Student: The target is an Erf-like ssDNA annealing protein. The site is a patch of aromatic and aliphatic side chains bordered by lysines and arginines.

Target sequence: MDKFRLLEASDIEVKVKQVKQNGAVLLLYKTARTDMDILDETVGSENWTNDYREIKGNLYCGIAIREGDAWTWKWDCGIESREDGEGNEKKGEASDAFKRAGFRWGIGRELYTAPFIWVPSEKMNILESNGKFRTFDTFSVEKIAYGDNRRISGLSILNNRTGKRAFVWAMS

The starting design, a 76-residue helical minibinder: LSFEEMMSDAQALYDKYMNGEIKGEELGREFYRHLLYYFYESDDLDDFIDSFTEEEKKEYDELFDKIPAVILKAQQ

This is the structural model for those sequences.
Amino acid sequence: MDKFRLLEASDIEVKVKQVKQNGAVLLLYKTARTDMDILDETVGSENWTNDYREIKGNLYCGIAIREGDAWTWKWDCGIESREDGEGNEKKGEASDAFKRAGFRWGIGRELYTAPFIWVPSEKMNILESNGKFRTFDTFSVEKIAYGDNRRISGLSILNNRTGKRAFVWAMS
Amino acid sequence: LSFEEMMSDAQALYDKYMNGEIKGEELGREFYRHLLYYFYESDDLDDFIDSFTEEEKKEYDELFDKIPAVILKAQQ
Repeated sequence: MDKFRLLEASDIEVKVKQVKQNGAVLLLYKTARTDMDILDETVGSENWTNDYREIKGNLYCGIAIREGDAWTWKWDCGIESREDGEGNEKKGEASDAFKRAGFRWGIGRELYTAPFIWVPSEKMNILESNGKFRTFDTFSVEKIAYGDNRRISGLSILNNRTGKRAFVWAMS
Repeated sequence: LSFEEMMSDAQALYDKYMNGEIKGEELGREFYRHLLYYFYESDDLDDFIDSFTEEEKKEYDELFDKIPAVILKAQQ
């Protein structure tokens, strides 16, 4: 089976996490559609399938890939509910379970090699409301580069509101 | 996974750095992996954090302020 291709900048969504007075953390996400495209490209649409199962209240997704006459299944699930019966809801959904199953096959695992991504408040707009900090700024990957072992070796991220770079990093 | 697991894993990373077992660059990468693992499955980080008790929020804020501060200083 051929290796799955590395994610390109257009395959990656940037999400803002943990907004504080002095800046914010960004995370790099893939989408379930990106996973389907990469599966189709790598093995052909007739050579993979998926299924869903609920086990003890948790939604599992399996992705199967055909090699020769045999199908191999790899399963993953969303994060369990934090507290049963407390009003906390299960955080997983079908799309998230599918993306985790894709990671089990190796699709997009390079995202886990990203550096810590911090955008200081000077490069974004941070608002305070009721003691909480948030931003309406959004971000996109401008450029991503890979080095040995499919590791991210360079990354630049734009603030979409300003059109300027909010984060630039390269492996030394 | 639970609040306790998330906090315990983050504390272990901090302790490894403070004990000299890992360097600041590795702490940054491992902390990013920690964040991606625990928060990737939630489309709304605010909802997860809002579910914390007041005590849990205090513990979370203290640790999750310390780790980024160390990472940013080590990147200097």

How are the substitutions judged?

Tutor: The structures and the effects on binding all come from computation, and none is measured.

Student: What does E56→A do in the binder's fourth helix?

Tutor: Predicted binding is unchanged. E56 forms a salt bridge with target R82, while alanine has no lasting contact, so that bridge seems dispensable. The starting sequence remains the working design, against which a substitution is compared.

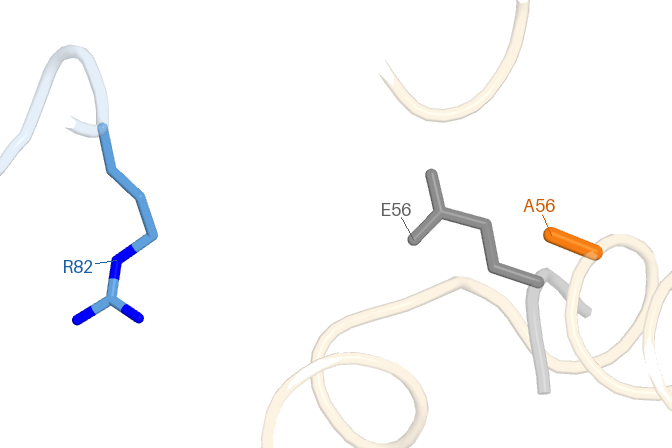
E56→A near target R82, with the old side chain gray, the new one orange and the target blue. The close-ups each come from a single predicted structure, whose polar contacts are dashed; a bond that most other predictions lack is treated as absent in the text.

Student: And D47→A, in the third helix?

Tutor: It is expected to make no difference. Neither aspartate nor alanine holds a contact with the target here, and D47 stays.

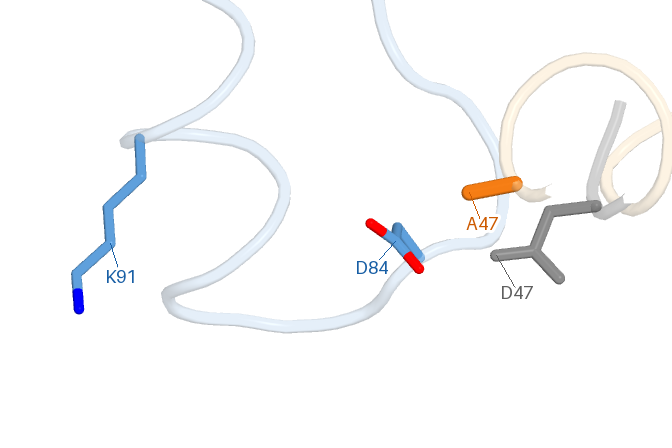
D47→A with target D84 and K91.

Student: What about Y40→W in the second helix?

Tutor: That is expected to hurt. Tyrosine lies against target Y29, K99 and F103 and hydrogen-bonds to the backbone of K30. Tryptophan keeps only Y29 as a partner, and binder L36 loses its own contact with that residue. The larger ring probably fits poorly, and it is set aside.

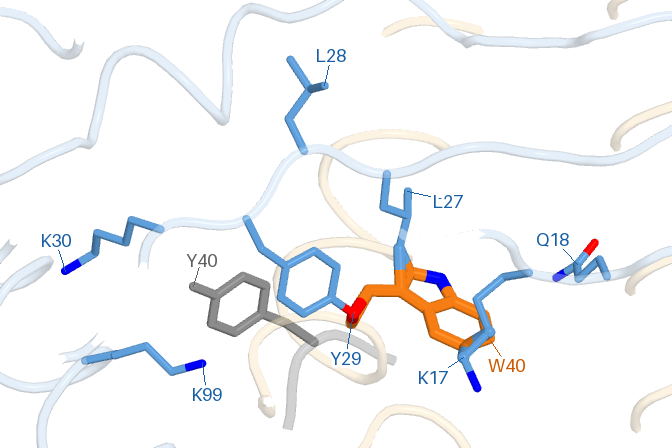
Y40→W among target residues including Y29, K30 and K99.

Student: How does the design with Y40→M fare?

Tutor: Predicted binding stays level. Methionine gives up target Y29 and K30 but rests against K99, R100 and F103. A flexible hydrophobic chain can apparently stand in for the ring, though it is not adopted.

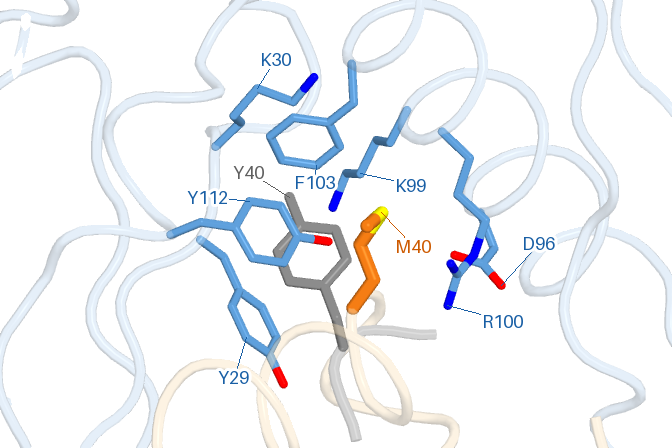
Y40→M with target residues including K99, R100 and F103.

Student: What happens with F52→Y, in the loop after the third helix?

Tutor: No effect on binding is predicted. Phenylalanine only grazes target R82, and tyrosine's added hydroxyl finds no steady partner on the target. F52 stays.

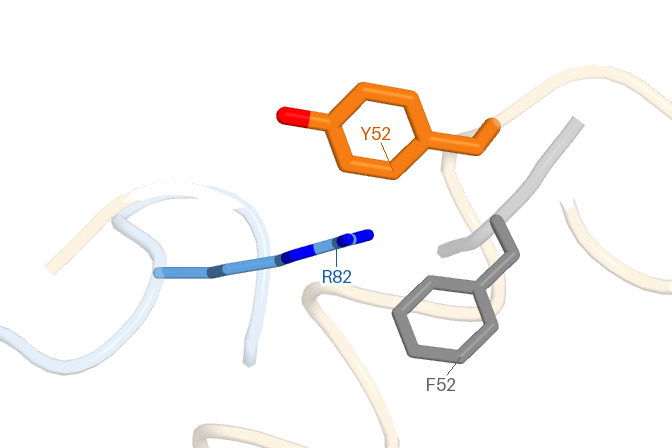
F52→Y beside target R82.

Student: And Y40→E?

Tutor: Predicted binding is greatly improved, and this becomes the working design. Glutamate trades the tyrosine's contacts for a salt bridge with target R100. The binder also shifts: its E25 reaches target W169, M171 and S172, while its L35 and L36 lose some hydrophobic contacts. Since methionine touches R100 without benefit, the negative charge probably matters, although the new placement may contribute too.

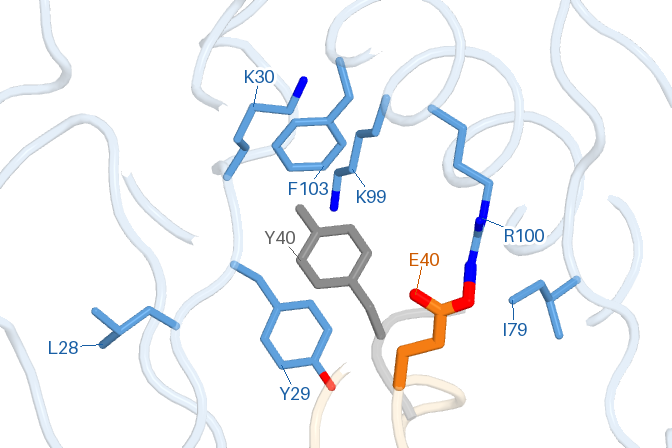
Y40→E with target residues including Y29, K99, R100 and F103.

Student: What does D65→Q do in the fourth helix?

Tutor: It leaves predicted binding where it is and is not kept. Neutral glutamine drops the salt bridge to target K20, which suggests that this pair adds little.

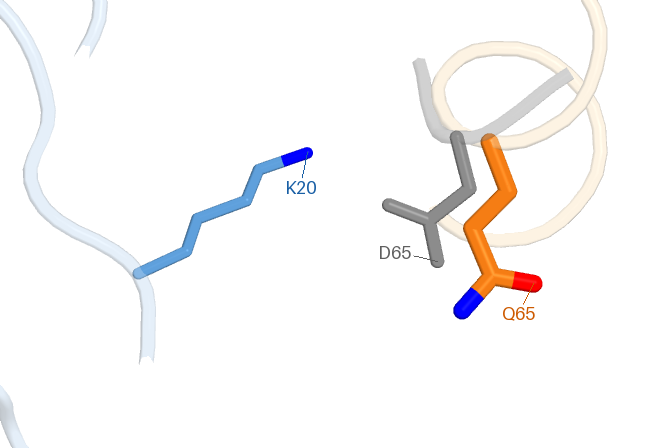
D65→Q beside target K20.

Student: How about F39→R in the second helix?

Tutor: It is expected neither to help nor to hurt. Phenylalanine just brushes target K17, whereas arginine lies against both K17 and L27. Placing a positive charge beside a lysine may offset the added contact. The working design is unaltered.

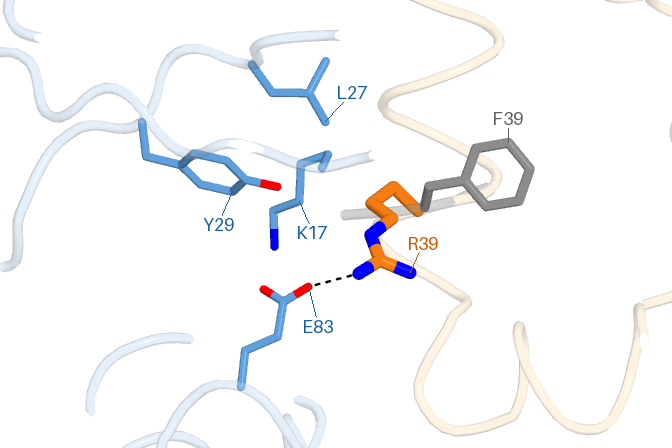
F39→R with target K17, L27, Y29 and E83.

Student: And Y32→T, earlier in that helix?

Tutor: Predicted binding is reduced, so Y32 stays. The tyrosine nestles among target L27, A114, P115, F116 and I117 and hydrogen-bonds to the backbone of L28. Threonine only skims that pocket, probably because it is too short to fill it. The binder shifts, and its E25 loses hold of target W169, M171 and S172.

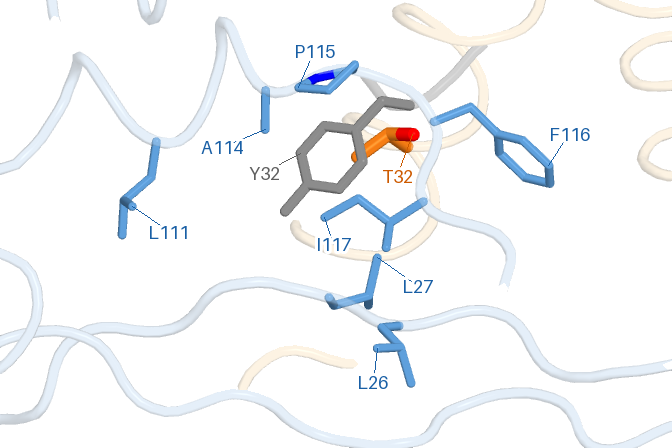
Y32→T with target residues including L27, A114, P115 and F116.

Student: What about D43→G, in the loop between the second and third helices?

Tutor: This is expected to help, and it joins the working design. Aspartate has no steady target contact by this stage, and glycine only brushes target S81 and R82, so the local contacts explain little. Nearby, binder F39 settles against target K17 and L27, and binder E40 gains a hydrogen bond to target Y29. Glycine's backbone freedom may let the end of the helix seat more closely.

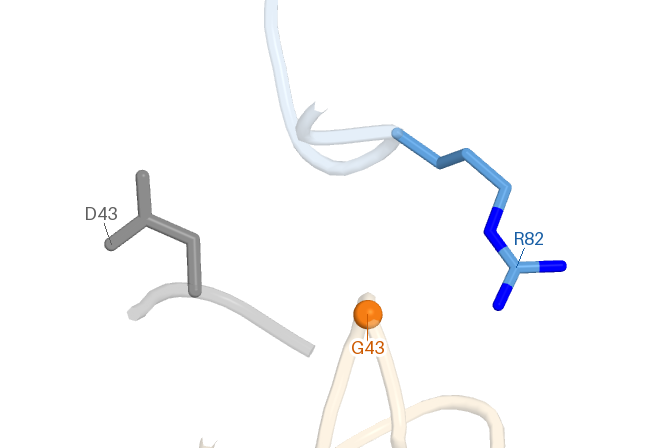
D43→G near target R82, with the old binder overlaid on the new pose.

Student: What comes of D65→S?

Tutor: Predicted binding is unchanged, and D65 stays. Serine, like glutamine, gives up the bridge to target K20 at no apparent cost. Surface salt bridges often contribute little because water competes for both charges.

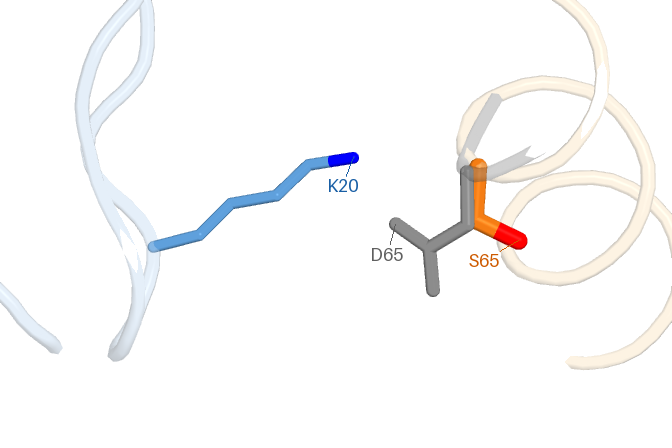
D65→S beside target K20.

Student: And the design with Y32→N?

Tutor: The substitution is expected to hurt badly and is dropped. Asparagine touches target A114 and P115 and hydrogen-bonds to the A114 backbone, but loses L27, L28, F116 and I117. The binder shifts, and its F39 comes off target K17 and L27. A small polar group seems unable to replace the buried ring, even when it makes a hydrogen bond.

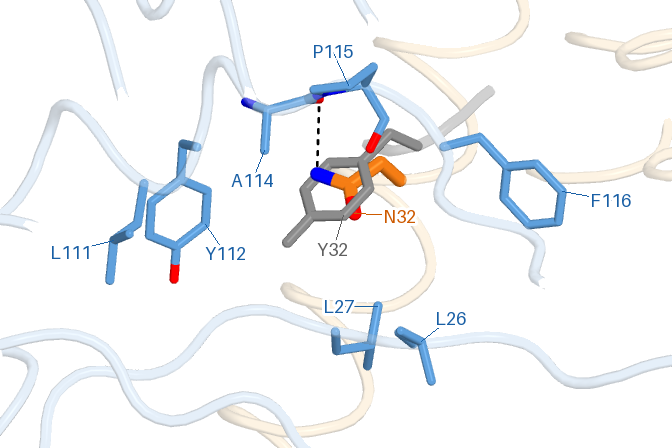
Y32→N with target residues including L27, A114, P115 and F116.

Student: What does F39→D do?

Tutor: Predicted binding is improved, and the substitution is carried forward. In the working design, phenylalanine rests on target K17, Q18 and L27. Aspartate still touches K17 and L27, and adds a salt bridge to K17 and a hydrogen bond to target Y29. Binder E40 moves its hydrogen bond from target Y29 to Y112. Charge pairing is the likely benefit, consistent with arginine offering none here, although that comparison precedes D43→G.

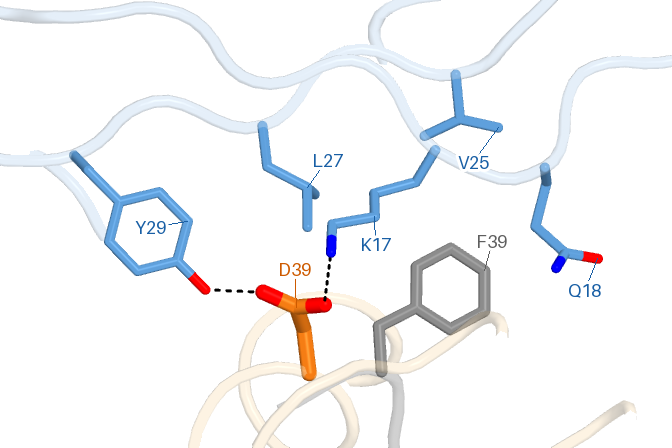
F39→D with target K17, Q18, V25, L27 and Y29.

Student: How about E41→W, near the end of the second helix?

Tutor: Binding is predicted to hold steady. Glutamate's salt bridge with target R100 gives way to tryptophan lying against target I79 and R100, apparently an even trade. E41 stays.

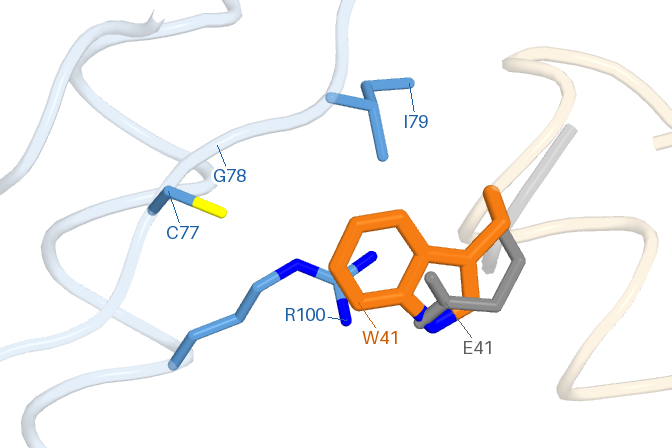
E41→W with target C77, G78, I79 and R100.

Student: And Y60→T in the fourth helix?

Tutor: It is expected to be neutral and is not adopted. Threonine loses the tyrosine's hydrogen bond to target Q18 and makes nothing in its place, so that bond appears to matter little.

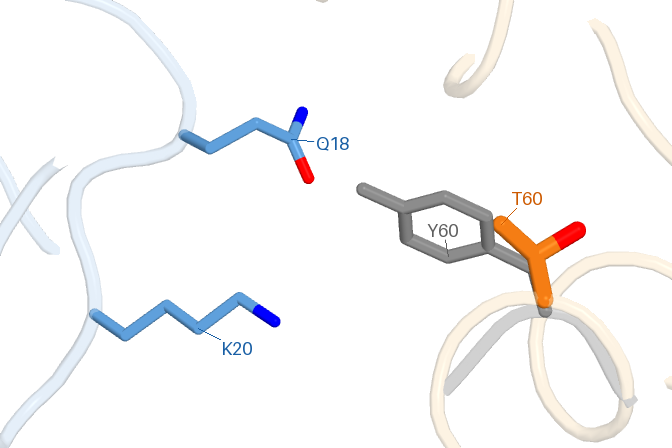
Y60→T with target Q18 and K20.

Student: What about I49→V in the third helix?

Tutor: Predicted binding is unchanged, so I49 stays. Isoleucine rests on target Q18, which the shorter valine scarcely reaches. Binder L45 picks up a contact with Q18, perhaps compensating.

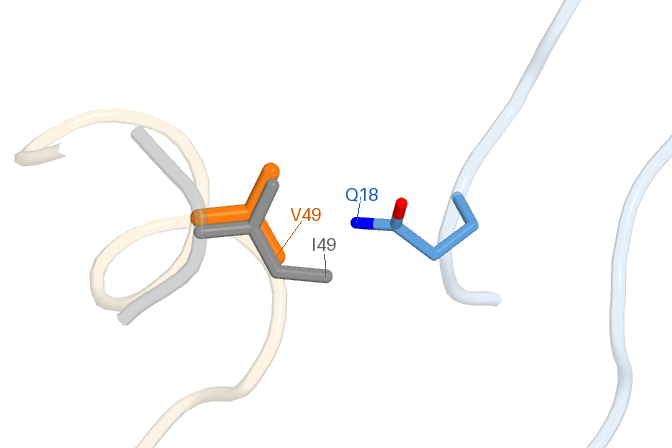
I49→V beside target Q18.

Student: Which design ranks highest overall?

Tutor: The one carrying Y40→E, D43→G and F39→D, whose predicted binding is greatly improved over the start.

Its sequence: LSFEEMMSDAQALYDKYMNGEIKGEELGREFYRHLLYYDEESGDLDDFIDSFTEEEKKEYDELFDKIPAVILKAQQ

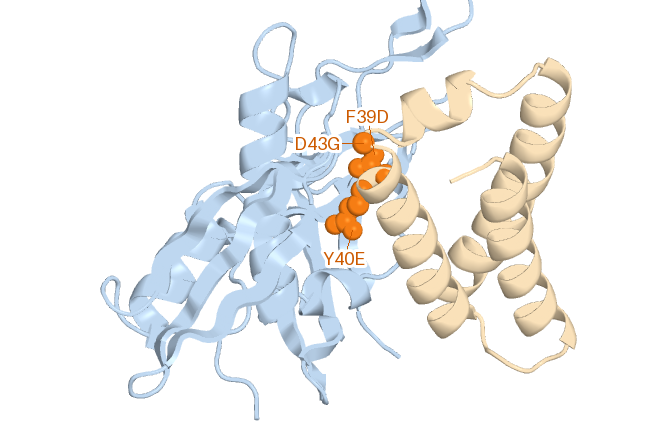
The whole complex, with the target pale blue, the binder pale orange and the substituted positions F39→D, Y40→E and D43→G as orange spheres.

Student: So what does this target want from a binder?

Tutor: The predictions favor an aromatic anchor with acidic residues farther along the same helix. Binder Y32 fills the pocket formed by target L27 and A114 through I117. Binder F31, L35, P68, I71 and L72 gather around target F116, although no substitution tests them.

At binder positions 39 and 40, the predictions favor aspartate and glutamate, facing the basic region around target K17 and R100. In the top design, binder D39 pairs with K17 and binder E41 with R100, while binder E40 lies against target Y29 and hydrogen-bonds to Y112. Glycine is favored over aspartate at binder position 43, possibly for its flexibility.

The things to avoid are small polar residues at binder position 32 and tryptophan at 40. Binder positions 41, 47, 49, 52, 56, 60 and 65 each tolerate the substitutions tried, so a salt bridge or hydrogen bond in a model does not by itself show that a residue supports predicted binding.